Scientist: The binder covers a surface made of strands, short helices and a loop on a bacterial Ig-like domain-containing protein. The target sequence is: MSPPVYTRRLSATEIKAGFIMILKGSLKLFPPPGEKFTLHVKRKEFQVRIHKVSCKCRGPDKPHFHWYLDASEFINLIPSKAKTEVTLFKVKEGVYQLEVLK

The starting design, a 91-residue minibinder, is: HKFYKYEPENSPVLKDYDVYIMIDGDTVTVTVIDKNGNEYIIKMEKYENPEDPDPNVIELMGVVTLPDGRIIVMFGYLKKGVFNPDFYEKQ

Structure prediction before any mutation:
Amino acid sequence: MSPPVYTRRLSATEIKAGFIMILKGSLKLFPPPGEKFTLHVKRKEFQVRIHKVSCKCRGPDKPHFHWYLDASEFINLIPSKAKTEVTLFKVKEGVYQLEVLK
Amino acid sequence: HKFYKYEPENSPVLKDYDVYIMIDGDTVTVTVIDKNGNEYIIKMEKYENPEDPDPNVIELMGVVTLPDGRIIVMFGYLKKGVFNPDFYEKQ
């Protein structure tokens, strides 16, 4: 049985600002927002967490949230071109891996 | 096309800046102007969000690094020529 993975084609904005969006439906793949976990990128590891941000861009009557992983410490290990595809998956409890698929 | 000032009471993270929005068809440009008159021009890019598709809405995102070092991320909905943005500081 293969573990579930999170796949994302990174936007130019994500690469430039150093973050990875986590879609609402994929939050269950990760520890709760705010909780730190270990992320392996290439042969390095980082302490990361998912940040939650409230947003009203759909209008004042439809508040919603965005979730992101702060990638500022490791974004330079990922190709800088827009639409670079990455996967994130659990290795064991509290430990995740990021792979670049291109 | 439309060109208008975005009022700072709608986004406190940019309260010390003048913000202007230009809408030209499906293209949105945000111009942020600091107190010294420096302009930071952001062409918004299409953000694909499969979890909440609305065929009449274009979701846009963008980013600016301010002279104080803050990184401001922008999201916005463009629907029928009306752009409704929000701004937040990346932590």
């Amino acid at each position: 049985m293969s573990p579930p993975v999170y796949t994302r084609r990174l936007s130019a904005t994500e690469i430039k600002a150093g973050f990875i969006m986590i879609l609402k439906g994929s939050l269950k793949l990760f520890p709760p927002p705010g909780e730190k976990f270990t992320l392996h990128v290439k042969r390095k590891e980082f302490q990361v967490r998912i940040h939650k941000v409230s947003c009203k861009c759909r209008g004042p009557d439809k508040p919603h949230f965005h979730w992101y992983l702060d990638a500022s410490e490791f974004i330079n290990l990922i190709p800088s071109k827009a639409k670079t595809e990455v996967t994130l998956f659990k290795v064991k409890e509290g430990v995740y891996q990021l792979e670049v698929l291109k | 096309h439309k060109f208008y000032k975005y009022e700072p009471e709608n986004s406190p993270v940019l309260k010390d800046y003048d913000v202007y929005i230009m809408i030209d068809g499906d293209t949105v440009t945000v111009t942020v102007i600091d107190k010294n008159g420096n302009e930071y021009i952001i062409k918004m890019e299409k953000y694909e969000n499969p979890e909440d598709p609305d065929p009449n809405v274009i979701e846009l995102m963008g980013v600016v690094t301010l002279p104080d070092g803050r990184i401001i991320v922008m999201f916005g909905y463009l629907k029928k020529g009306v752009f409704n943005p929000d701004f937040y500081e990346k932590q």

How do they meet?

Colleague: The binder's fifth, sixth and seventh strands and nearby loops lie across the target's Phe19, Met21, Val53 and Tyr68. Around these are the helical stretches at Thr13 and Lys24 and the loop carrying Cys57 and Arg58. All structures and outcomes here are model predictions, and experiments might show something different.

Scientist: The first trial is Y77F, on the binder's sixth strand. What happens?

Colleague: It is predicted to be tolerated, with no real change. Phe77 rests against the target's Cys57 and Arg58 as tyrosine does, but lacks the hydroxyl that hydrogen-bonds to Arg58, so that bond seems dispensable. The parent sequence, meaning the best design so far, keeps Tyr77.

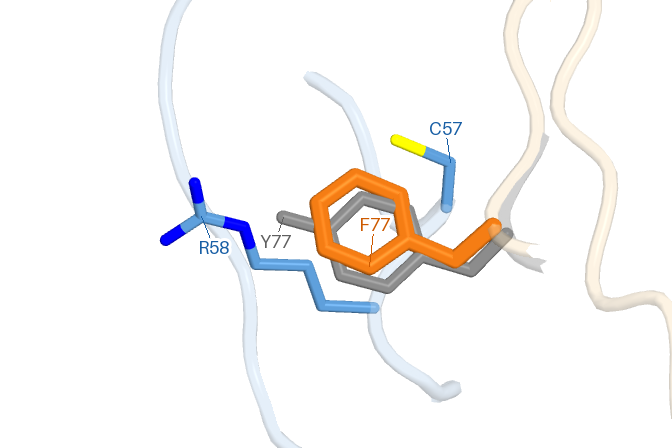
Y77F beside the target's Cys57 and Arg58, with the old side chain gray, the new one orange and target residues blue. Only one of the repeated predictions is pictured each time, with dashes for its possible hydrogen bonds; the text counts only contacts that most of the models share.

Scientist: And Y88F, on the seventh strand?

Colleague: This substitution is superior by the score and enters the parent sequence. Tyr88 touches the target's Val53, while Phe88 touches both Val53 and Tyr68. A ring without a polar hydroxyl probably suits this hydrophobic patch better.

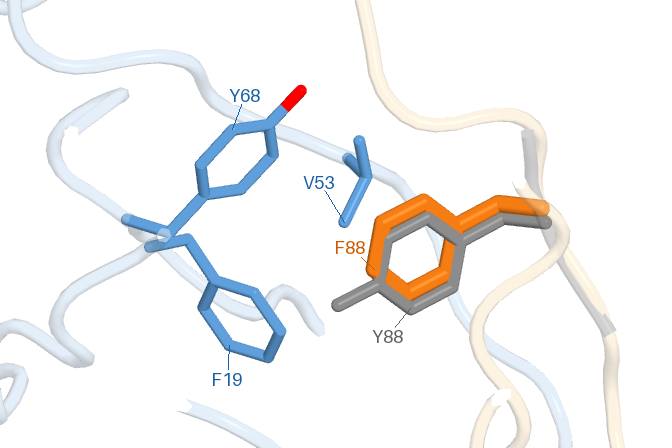
Y88F with the target's Phe19, Val53 and Tyr68.

Scientist: What about N10Y, in a binder loop?

Colleague: It is level by the score and is not kept. Neither asparagine nor tyrosine makes a steady contact with the target here.

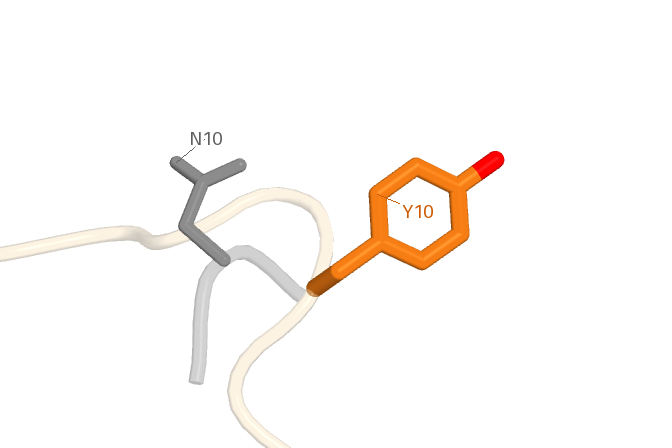
N10Y, with no target residue near enough to draw.

Scientist: How does M61V+V63S+P85V fare, on the fifth and seventh strands?

Colleague: It is far superior by the score, and all three substitutions carry forward. Met61 lies against the target's Thr13 and Phe19, whereas Val61 reaches only Thr13. Ser63 merely grazes Thr13, Lys16 and Ala17, where valine sits snugly, and position 85 only brushes Cys57 either way.

Elsewhere, the binder's Glu45 gains contact with Ser11, Glu48 forms a salt bridge to Arg9, and Asn84 meets Arg58. Smaller side chains may let the binder settle differently, and valine generally suits a strand better than proline, but no single substitution can take the credit.

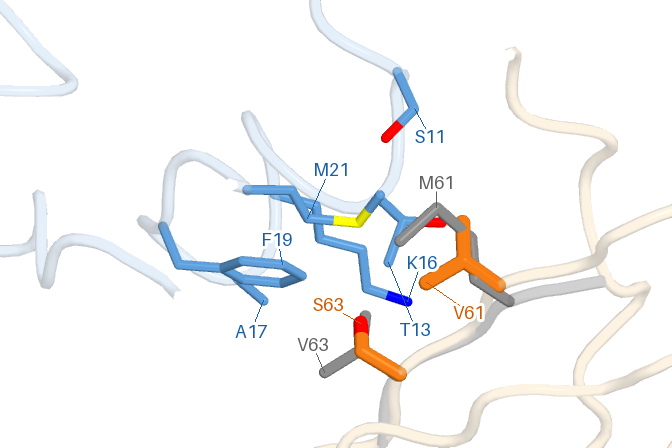
M61V and V63S near the target's Thr13, Lys16, Ala17, Phe19 and Met21.

Scientist: What of the loop substitutions E45L+E48F+K90E?

Colleague: They are predicted to be severely damaging, and no reliable bound arrangement emerges. In the parent sequence, Glu45 hydrogen-bonds to the target's Ala12 and Thr13, Glu48 pairs with Arg9, and Lys90 pairs with Asp70. Leucine and phenylalanine side chains cannot replace those polar links, and Glu90 would bring a negative charge toward Asp70. Any of these could contribute.

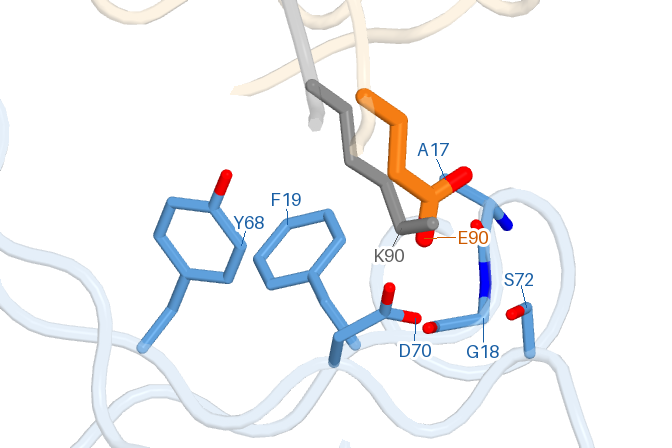
K90E with the target's Ala17, Gly18, Phe19, Tyr68 and Asp70.

Scientist: And Y47I+E51Y+K90H, also in loops?

Colleague: That design is far inferior by the score. Ile47 still touches the target's Met21. Tyr51 stays against Leu23 and Gly25 but loses glutamate's hydrogen bonds to the stretch from Lys24 to Ser26. His90 bonds to the backbone of Ala17 and Gly18, giving up lysine's packing and its salt bridge to Asp70. The binder's Glu48 also loses its pairing with Arg9, and Phe88 leaves Tyr68. The lost polar links are a plausible cause, though their shares are unknown.

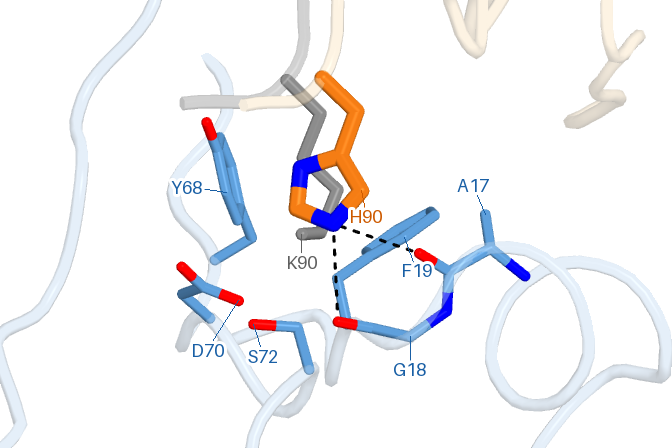
K90H with the target's Ala17, Gly18, Phe19, Tyr68 and Asp70.

Scientist: What does K35E do?

Colleague: It is predicted to be tolerated, without gain, so Lys35 stays. This loop position has no steady target contact with either residue, which probably explains why reversing its charge matters so little.

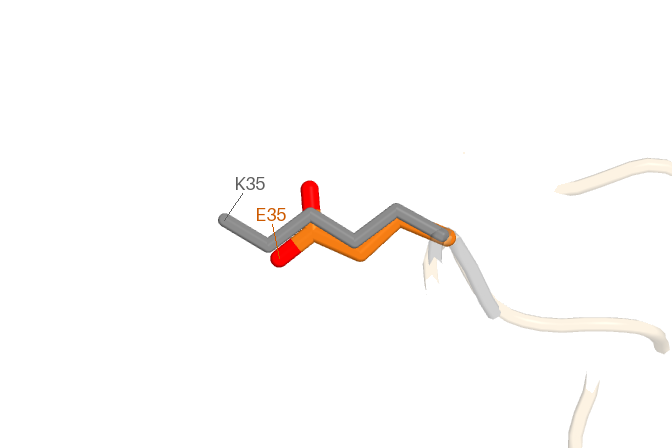
K35E, with no target residue close enough to show.

Scientist: What about E45Y, in the loop facing the target's first helix?

Colleague: It is about equal by the score and is not adopted. Tyr45 keeps contact with the target's Ala12 but loses Ser11 and glutamate's hydrogen bonds to Ala12 and Thr13. New contacts may compensate: the binder's Glu48 packs against Arg9, Glu59 pairs with Arg58, and the Val61 backbone bonds to Thr13.

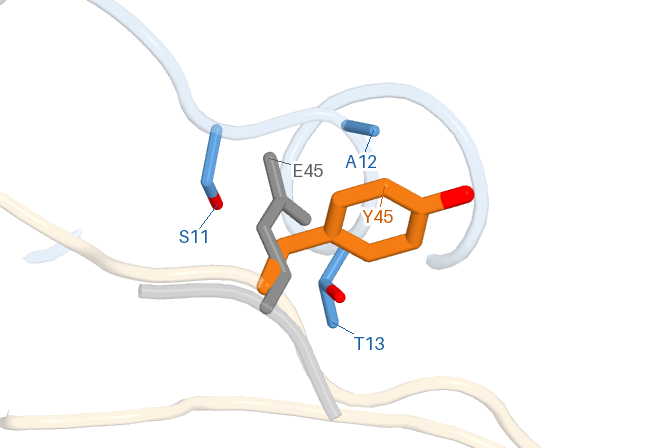
E45Y beside the target's Ser11, Ala12 and Thr13.

Scientist: And E59P, on the fifth strand?

Colleague: It is predicted to be advantageous and joins the parent sequence. Glu59 only skims the target's Arg58, and Pro59 has no steady contact. The binder's Val61 now reaches Met21, while Asp86 loses Cys57. Proline restricts the backbone and might position the neighboring residues better, but the contacts offer no clear explanation.

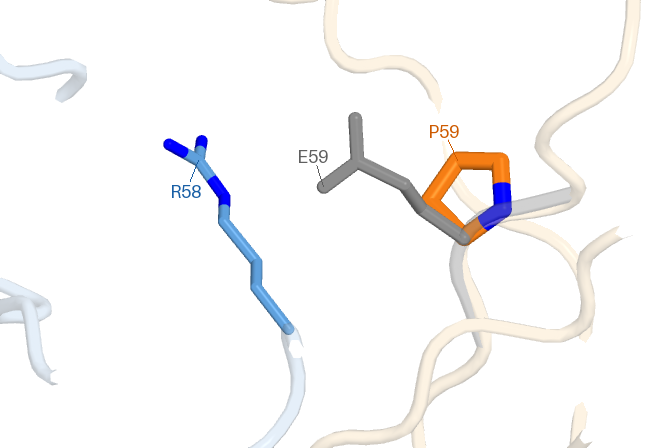
E59P near the target's Arg58.

Scientist: How does V61N+D86H+F88M do, all on strands?

Colleague: The combination is predicted to be heavily damaging. Asn61 adds hydrogen bonds to the target's Ser11 and Thr13 but leaves Met21. His86 stays against Cys55 and bonds to the backbone of Ser54 instead of Lys56. Met88 still touches Val53 and Tyr68. The binder's Phe75 gains Phe19, but Lys90 loses Phe19 and Tyr68, and Gln91 loses its backbone bond to Tyr68. The new polar bonds apparently cannot offset the disturbed packing.

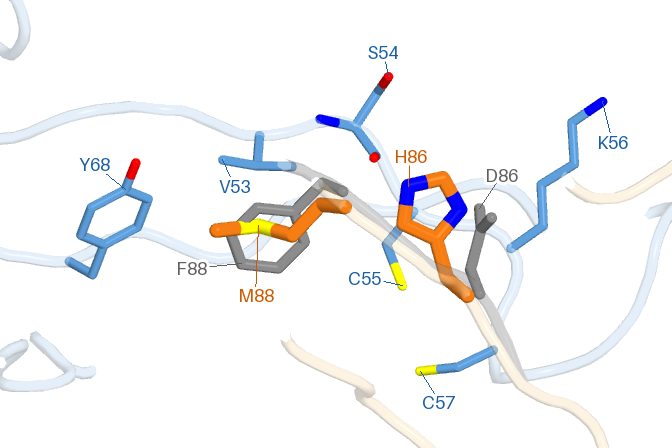
D86H and F88M with the target's Val53 to Cys57 and Tyr68.

Scientist: What about E48A+E51Q+D86E?

Colleague: This trial is inferior by the score. Ala48 keeps a backbone bond to the target's Arg8 but cannot pair with Arg9. Gln51 gains contact with Trp67 and still bonds to the Lys24 backbone, though no longer to Gly25. Glu86 reproduces aspartate's contacts. Elsewhere, the binder's Pro50 leaves Leu23, Phe75 trades Cys57 for Phe19, and Tyr77 loses its bond to Arg58. Removing the two loop charges may be the cost, but neither is tested alone.

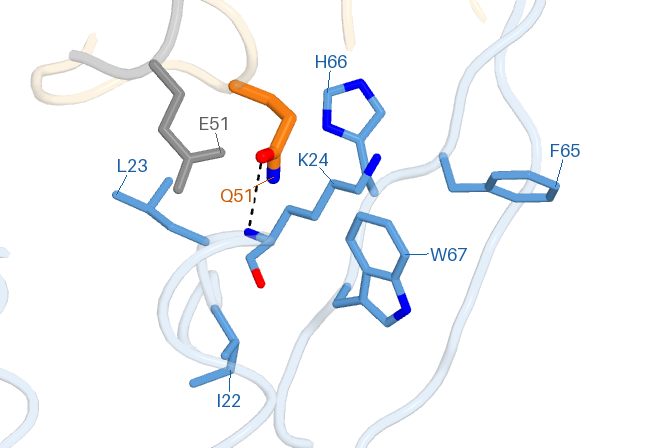
E51Q, with the old binder laid onto the new pose, near the target's Leu23, Lys24 and Trp67.

Scientist: And F88Y, restoring the starting residue?

Colleague: It is predicted to be damaging, so Phe88 stays. Both rings now touch the target's Val53 and Tyr68, so reaching Tyr68 cannot by itself explain phenylalanine's advantage. Both comparisons favor omitting the hydroxyl, perhaps because partly burying it costs favorable interactions with water.

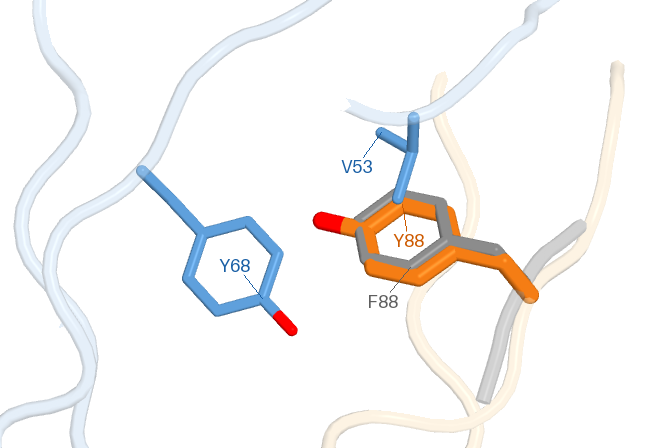
F88Y against the target's Val53 and Tyr68.

Scientist: What happens with E48P?

Colleague: By the score it is far inferior. Glu48 packs and forms a salt bridge with the target's Arg9, and its backbone bonds to Arg8. Pro48 keeps none of this, and the binder's Val61 also loses Met21. Alanine here preserves the backbone bond, so proline probably disturbs the loop's shape as well as removing its charge.

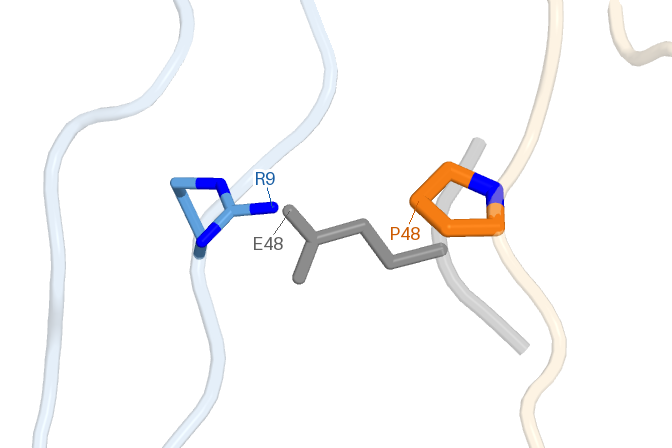
E48P beside the target's Arg9.

Scientist: And N84W, on the seventh strand?

Colleague: It is predicted to be tolerated, with no advantage, and Asn84 remains. Asparagine touches the target's Cys57 and Gly59. Tryptophan adds Arg58 and Pro60, and the binder's Asp86 regains Cys57. Covering more of this loop apparently earns little.

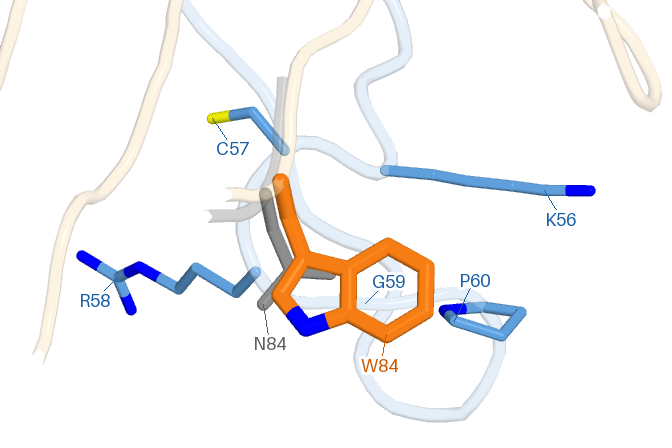
N84W along the target's loop from Lys56 to Pro60.

Scientist: What about Y77K?

Colleague: It is essentially unchanged by the score and is not kept. Lys77 still lies against the target's Cys57 and Arg58, but the hydrogen bond is gone, its positive charge sits near the arginine's, and the binder's Phe75 loses Cys57. With phenylalanine also tolerated, this position seems undemanding; a flexible lysine may turn its charge toward water.

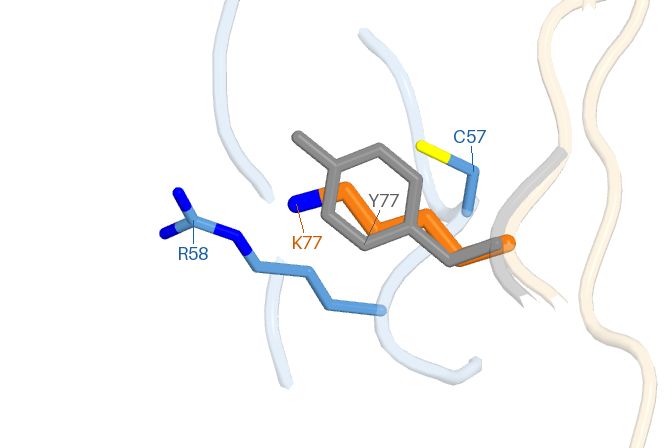
Y77K beside the target's Cys57 and Arg58.

Scientist: How does the loop substitution Y47S fare?

Colleague: The change is predicted to be damaging. Tyr47 rests on the target's Met21, while serine makes no steady contact. The binder's Val61 loses Met21 too, although Phe75 gains Cys55. This suggests that the hydrophobic methionine needs a sizeable side chain covering it.

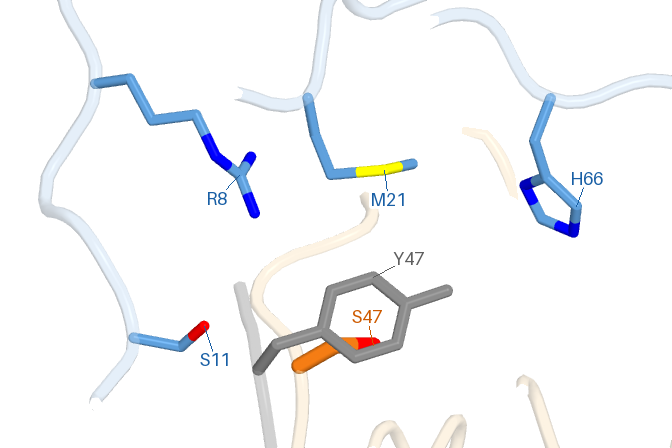
Y47S with the target's Arg8, Ser11, Met21 and His66.

Scientist: And E45Y+E51R+F88Q?

Colleague: It is far inferior by the score, with no trustworthy placement of the binder. E45Y alone is tolerated in an earlier parent sequence, which casts more suspicion on the other two. Arg51 replaces a glutamate that bonds to the backbone of the target's Lys24 and Gly25, and Gln88 puts a polar group where phenylalanine meets Val53 and Tyr68. Their effects cannot be separated.

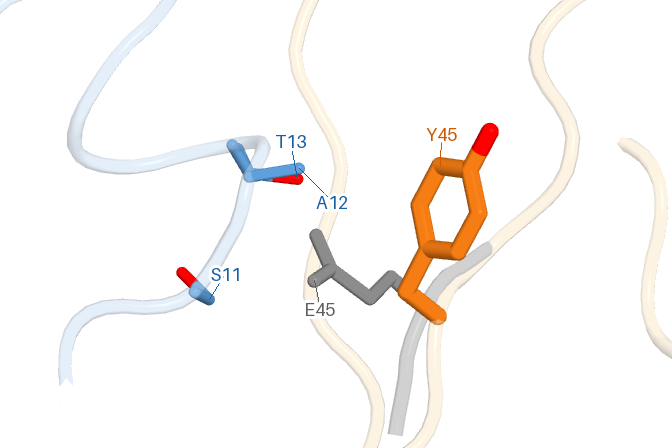
E45Y, with the variant laid onto the earlier design's pose, near the target's Ser11, Ala12 and Thr13.

Scientist: Which design is best overall?

Colleague: The one carrying E59P+M61V+V63S+P85V+Y88F. It is far superior to the start by the score, and its interface is predicted with confidence. Its sequence is: HKFYKYEPENSPVLKDYDVYIMIDGDTVTVTVIDKNGNEYIIKMEKYENPEDPDPNVIPLVGSVTLPDGRIIVMFGYLKKGVFNVDFFEKQ

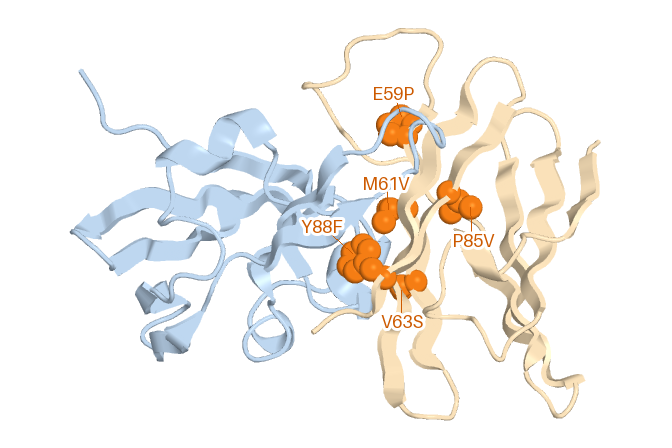
The final complex, with the target pale blue, the binder pale orange and side chains that differ from the start as orange spheres.

Scientist: So what does this target want from a binder?

Colleague: The predictions favor a hydrophobic center. The clearest preferences are phenylalanine over tyrosine at binder position 88, against the target's Val53 and Tyr68, and a bulky residue such as Tyr47 over Met21. The binder's Val61 and Phe75 also cover Met21, and Val73 covers Phe19, though positions 73 and 75 are untested. Pro59 is favored, as are Val61, Ser63 and Val85 as a group.

Around that center, the predictions favor keeping the binder's Glu48 at Arg9, Glu51 at the Lys24 and Gly25 backbone, and Lys90 at Asp70, although the evidence for the last two comes only from combined substitutions. Positions 45, 77 and 84 accept the single replacements tried, without benefit. What the predictions disfavor is proline at 48, serine at 47, polar groups at 88, and removing several charged contacts at once.